Designing a minibinder against a Paenibacillus DUF1934 protein

The target is a DUF1934 domain-containing protein from Paenibacillus.

Target sequence: MADKQAVNLRIVSMAGGQTTRQQTFGDVYFKGEHLYIRYLENESELGRTTTVIKISKGRIRVLRQGAIVSEQSFAEGERLGGFYETPHGRLELMTVTDRLDVKLEGGYGTLRWSYTLFAGEEEAGTFELQVDVDPAG

Starting binder: MSEEEFMRLVRRRFRGLRGFEKLARVLFRAHKDYFMEEAKKEGKSEEEALEDLLRYFESFLKNILNYKPRLRRR

Predicted starting complex, target first:
Amino acid sequence: MADKQAVNLRIVSMAGGQTTRQQTFGDVYFKGEHLYIRYLENESELGRTTTVIKISKGRIRVLRQGAIVSEQSFAEGERLGGFYETPHGRLELMTVTDRLDVKLEGGYGTLRWSYTLFAGEEEAGTFELQVDVDPAG
Amino acid sequence: MSEEEFMRLVRRRFRGLRGFEKLARVLFRAHKDYFMEEAKKEGKSEEEALEDLLRYFESFLKNILNYKPRLRRR
Repeated sequence: MADKQAVNLRIVSMAGGQTTRQQTFGDVYFKGEHLYIRYLENESELGRTTTVIKISKGRIRVLRQGAIVSEQSFAEGERLGGFYETPHGRLELMTVTDRLDVKLEGGYGTLRWSYTLFAGEEEAGTFELQVDVDPAG
Repeated sequence: MSEEEFMRLVRRRFRGLRGFEKLARVLFRAHKDYFMEEAKKEGKSEEEALEDLLRYFESFLKNILNYKPRLRRR
């Protein structure tokens, strides 16, 4: 495993003119030609979940393992499948990515993407995420 | 247990969820039968099933969308 660097992560989530912000600590590391951002989040009643954001050229894949298991992929202009799994069952997800902007150098900077989410066959909304990655310490 | 009952609970519990009401309805429709069946097996009320589904919705917001809903004042 390549060396990991501790980072501060600022995550901004937006939908319908509503915004939430959170800050957490995590790691960034390179493995092969890909950059990985990893952080831990407590799922309140379901336990802990580790989130890994895998960044490739023109693509982001978000993987969650632990209390919940999920996978979502984003690539500008693409319709990509995913899922969300809990003890209550598995829900198939689909995302249509409108914009994907990655401005990371040496594992630091900003990534931003917006997408339309489908849960099963139903459109569930349009969302935007921005992740700012800064060195810890 | 109806969609409008669930949406009333969502609106009573949280604020700032206008961009997420469609999601709440979609998740309700996808899971209502599951949560009602599990409640019946466990001897839970329909109200308790709605609360469990509300927690599922909140978890989805937090984990999939990285969105932490604000609680309404009681």

All the structures and outcomes described here come from computational predictions of the binding interface, and none was measured.

1. The first trial changed the binder's Y to F at position 34 and I to V at position 64, and predicted affinity held about level. F34 gave up a hydrogen bond to target H88 but still lay against it, while the smaller V64 still reached target Y84. The hydroxyl and the extra carbon seemed dispensable, but the starting design stayed in place.

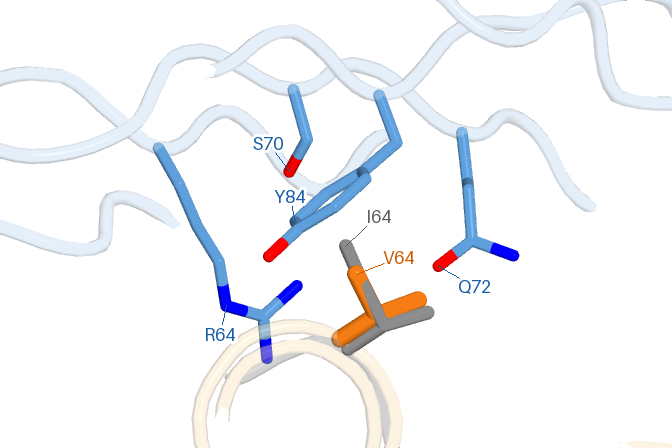
I to V at position 64 near target R64, S70, Q72 and Y84, with the old side chain gray, the new one orange and target residues blue. Here and below, any dashes link polar atoms that lie close in one sampled model; the description keeps to bonds found in a majority of the models.

2. With F to Q at position 60, in its third helix, the binder was predicted to bind far worse. F60 had nestled among target Y84, L93 and L117, and without it the complex could not be modelled reliably. A polar amide was probably a poor substitute in that hydrophobic patch.

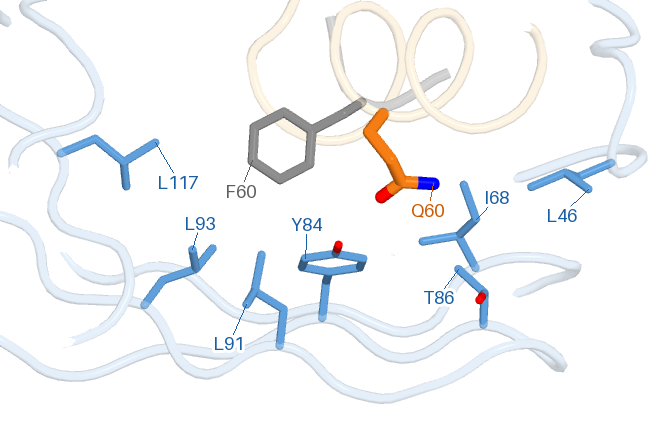
F to Q at position 60, with target Y84, L91, L93 and L117.

3. Predicted affinity fell with Y to N at position 67, in the binder's tail. The tyrosine had stretched across target S13, Q18, T19 and T20. The asparagine instead hydrogen-bonded to target T20 and the backbone of Q22, but the binder shifted and its second helix let go of target A124. The new bonds apparently did not replace a broad ring.

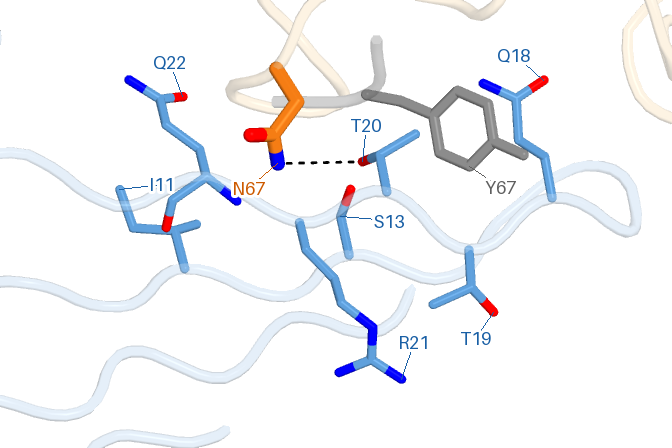
Y to N at position 67, with target S13 and Q18 through Q22.

4. Changing G to K at position 19, in a binder loop, also lowered predicted affinity. The glycine had only grazed the target, whereas the lysine rested on target G16. Further along, binder K22, L23 and V26 all lost target A124, including a backbone hydrogen bond from L23. The loop may have needed glycine's flexibility to seat the following helix.

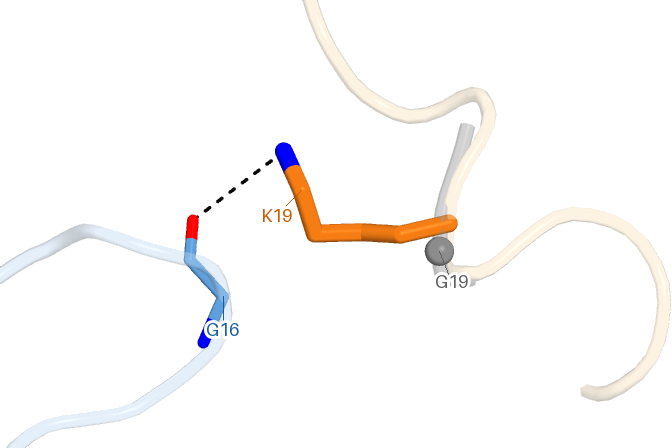
G to K at position 19 beside target G16, with the old binder laid onto the new pose.

5. This trial paired F to Q at position 20 with K to Q at position 68, and predicted affinity dropped steeply. Binder F20 had covered target A15 and F127, but the glutamine kept only F127. Position 68 moved from target Q22 to T20, and the backbone bond to target A124 disappeared again. Losing aromatic packing was a plausible cause, though neither edit was tested alone.

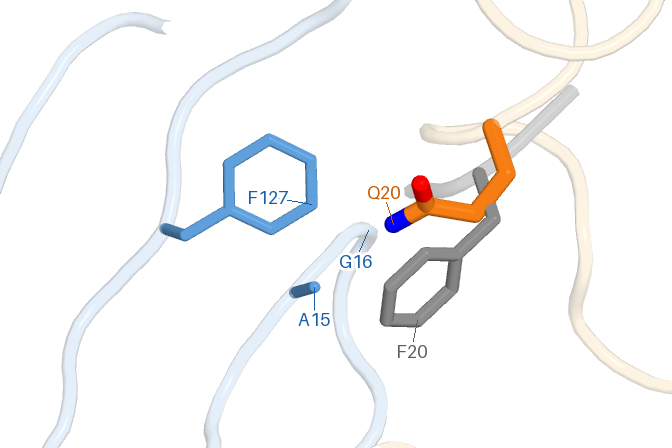
F to Q at position 20, with target A15, G16 and F127.

6. A design with F to L at position 60 and L to N at position 65 was predicted to bind much worse. L60 kept target Y84 and touched L91, but no longer reached L93 or L117. N65 added a hydrogen bond to target S13, yet placed a polar group against F127 and L129. Either edit could have weakened the hydrophobic packing.

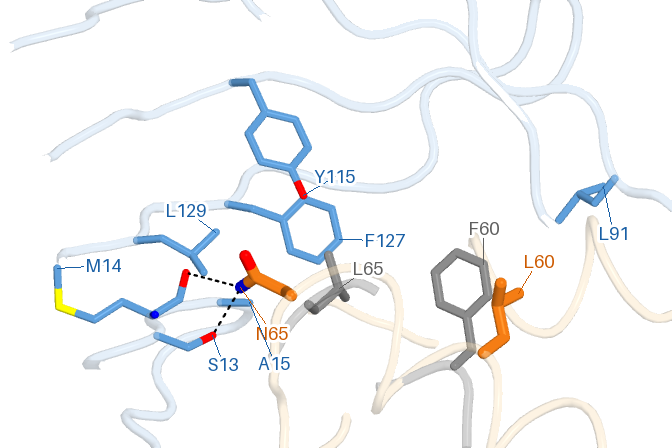
L to N at position 65 and F to L at position 60, with target S13, L91, F127 and L129.

7. Predicted affinity fell sharply with K to W at position 22 and L to I at position 65. Binder K22 had lain against target A124, and L65 against target F127, with its backbone bonded to S13. The variant gave no trustworthy pose, so contacts could not show whether the bulky tryptophan or the branching of isoleucine was responsible.

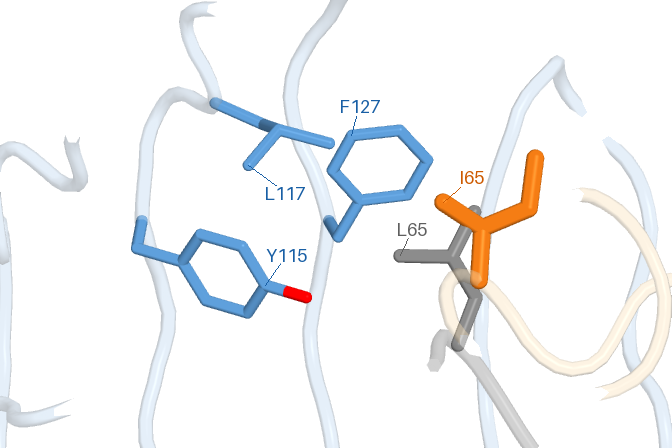
L to I at position 65, with target Y115, L117 and F127.

8. With N to R at position 63 and K to R at position 68, predicted affinity rose. R63 gave up the asparagine's hydrogen bond to target E43, but reached L46 and T49, bonded to the backbone of G47 and formed a salt bridge with E41. R68 bridged to target E41 and E43 and gained a backbone bond to T20. Binder K62 now paired with E43 as well. Long, positive side chains seemed to suit this acidic patch, although the credit could not be divided. Both edits were carried forward in the best design so far.

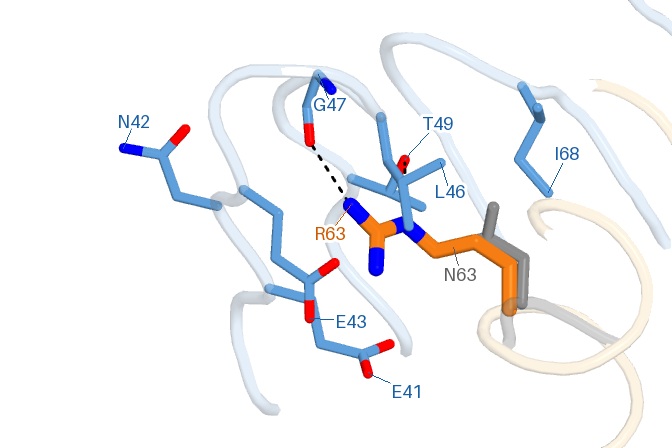
N to R at position 63, with target E41, E43, L46, G47, T49 and I68.

9. Next came Y to F at position 67 with R to K at position 68, which was predicted to bind worse than the best design so far. F67 kept target Q18 and T20 but lost S13. K68 merely brushed T20 and bridged to neither glutamate. Arginine's broad charged head may have mattered, but so may the tyrosine's hydroxyl.

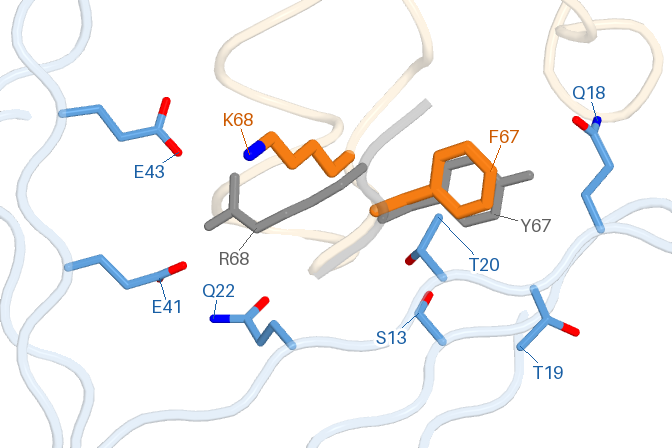
Y to F at position 67 and R to K at position 68, with target S13, Q18, T20, E41 and E43.

10. The edit F to M at position 60 reduced predicted affinity. Methionine touched target Y84 and L93 and made a backbone hydrogen bond to Y84, but lost L117, while binder R63 lost its salt bridge to target E41. Taken with the glutamine and leucine variants, this suggested that the site favored a large, flat ring over other greasy shapes.

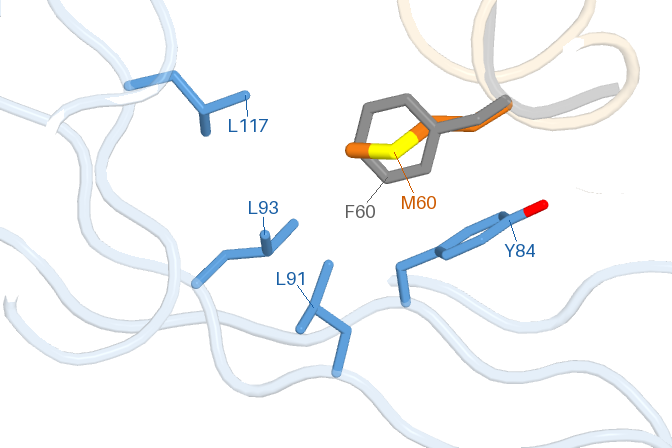
F to M at position 60, with target Y84, L91, L93 and L117.

11. A large fall in predicted affinity followed Y to F at position 56 and L to P at position 65. The binder shifted, and F56 left target T86 for G89, R90 and L91. P65 lost target F127 and the backbone bond to S13, and binder F20 came away from F127 too. Proline has no backbone NH and disrupts helices, making it the likelier cause, though it was not tested separately.

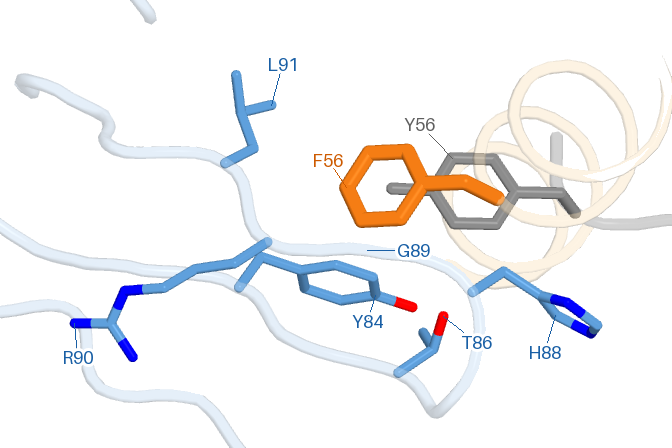
Y to F at position 56, with target Y84, T86 and H88 through L91.

12. Predicted affinity was essentially unchanged by S to T at position 59 and K to S at position 62. Like the serine before it, T59 only skimmed target L46, I68 and Y84. S62 lost the lysine's salt bridge to target E43 and its packing against L46, while binder Y67 regained target T19. That salt bridge therefore looked nonessential, at least in this pairing. Neither edit was kept.

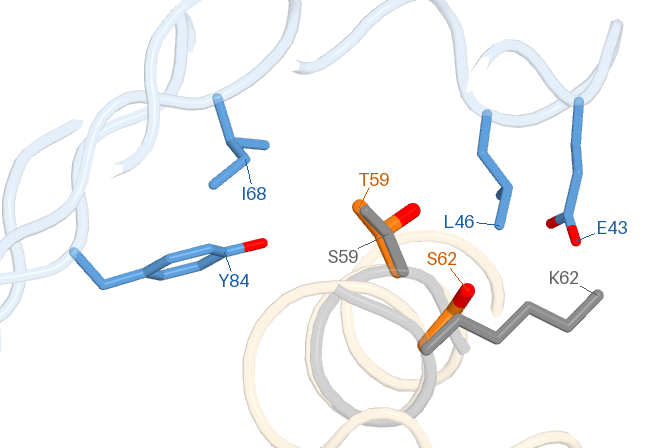
K to S at position 62 and S to T at position 59, with target E43, L46, I68 and Y84.

13. With S to N at position 59, the binder was predicted to bind better. The asparagine settled against target L46, which serine had hardly reached. Elsewhere, binder R18 gained a hydrogen bond to the backbone of target G16, and binder Y67 touched T19 again. The longer side chain may have filled a small gap. This edit joined the two arginines in the best design so far.

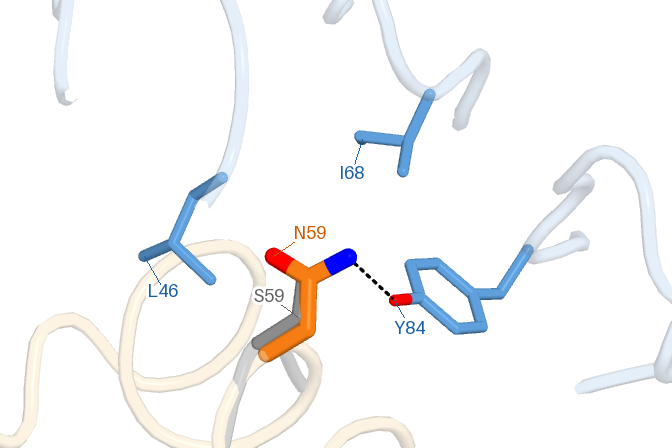
S to N at position 59, with target L46, I68 and Y84.

14. Changing G into the third helix, by the edit K to G at position 62, lowered predicted affinity. The contacts with target E43 and L46 vanished, and binder R63 lost a hydrogen bond to the L46 backbone. Since serine had been tolerated here in an earlier background, lost charge alone was an incomplete explanation. Glycine may also have loosened the helix.

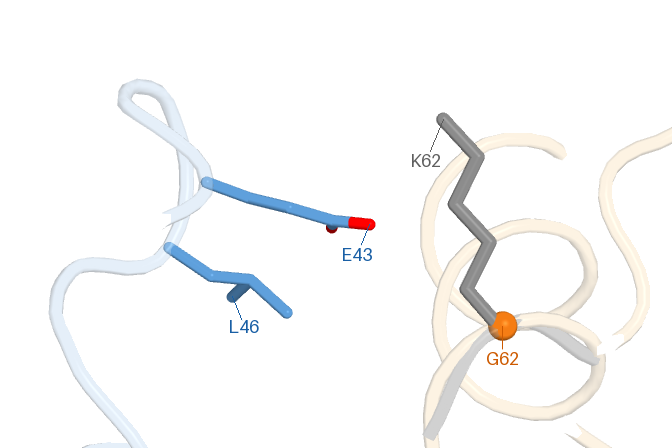
K to G at position 62, with target E43 and L46.

15. The charge reversal K to E at position 62 was likewise predicted to bind worse. Unlike the lysine, the glutamate found no lasting partner, and neighboring R63 lost its contacts with target L46. A new salt bridge from binder R55 to target E45 did not make up the difference. Repulsion from target E41 and E43 was a likely reason.

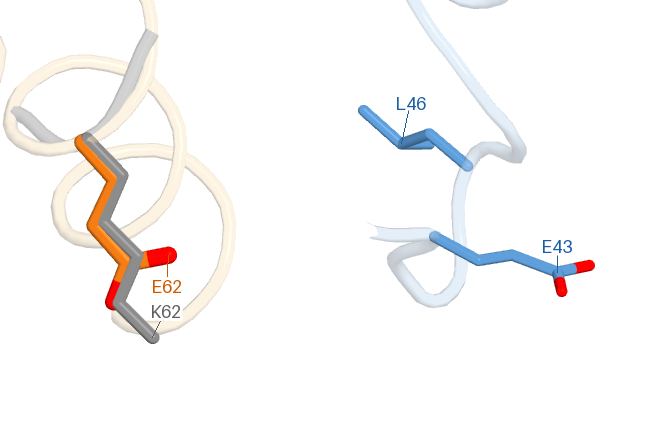
K to E at position 62, with target E43 and L46.

16. Combining H to F at position 31 with N to G at position 66 sent predicted affinity far down. F31 kept target L91 and added G89. The glycine, however, lost all that N66 had supplied: packing against target I11 and L129, and hydrogen bonds to target Y39 and R64. That loss looked the more probable cause, although the edits were only tested together.

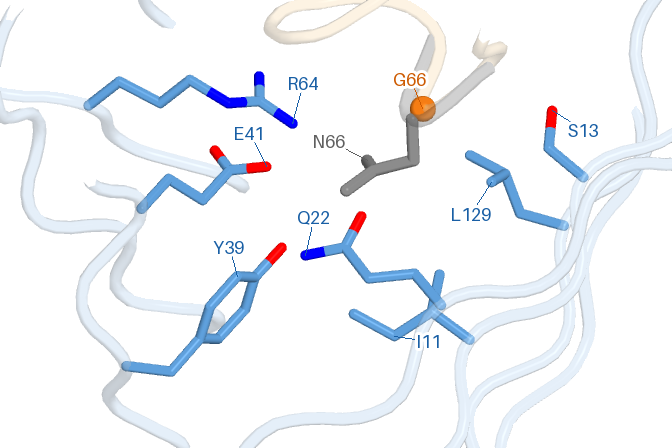
N to G at position 66, with target I11, Y39, R64 and L129.

The best design overall came from trial 13. It carried S to N at position 59, N to R at position 63 and K to R at position 68, and was predicted to bind far better than the starting design, with a confidently modelled interface.

Final binder: MSEEEFMRLVRRRFRGLRGFEKLARVLFRAHKDYFMEEAKKEGKSEEEALEDLLRYFENFLKRILNYRPRLRRR

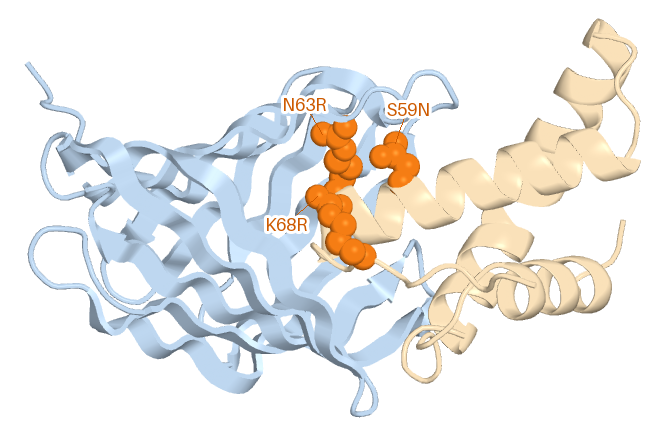
The whole final complex, with the target pale blue, the binder pale orange and the side chains that differ from the start as orange spheres.

So what did this target want? The predictions favored an aromatic binder F60 against target Y84, L93 and L117, and a tyrosine at binder position 67 across target S13 and Q18 to T20. On the evidence of paired edits, they also favored keeping binder F20 and L65 against target F127, and the amide of binder N66 bonded to target Y39 and R64. Around target E41, E43 and L46, they favored arginines at binder positions 63 and 68, with asparagine at 59.

The predictions argued against replacing those rings with polar or slimmer side chains, against glycine or a negative charge at binder position 62, and probably against proline at 65. They also favored leaving binder G19 alone and preserving the backbone bond from binder L23 to target A124, which several designs with lower predicted affinity had lost.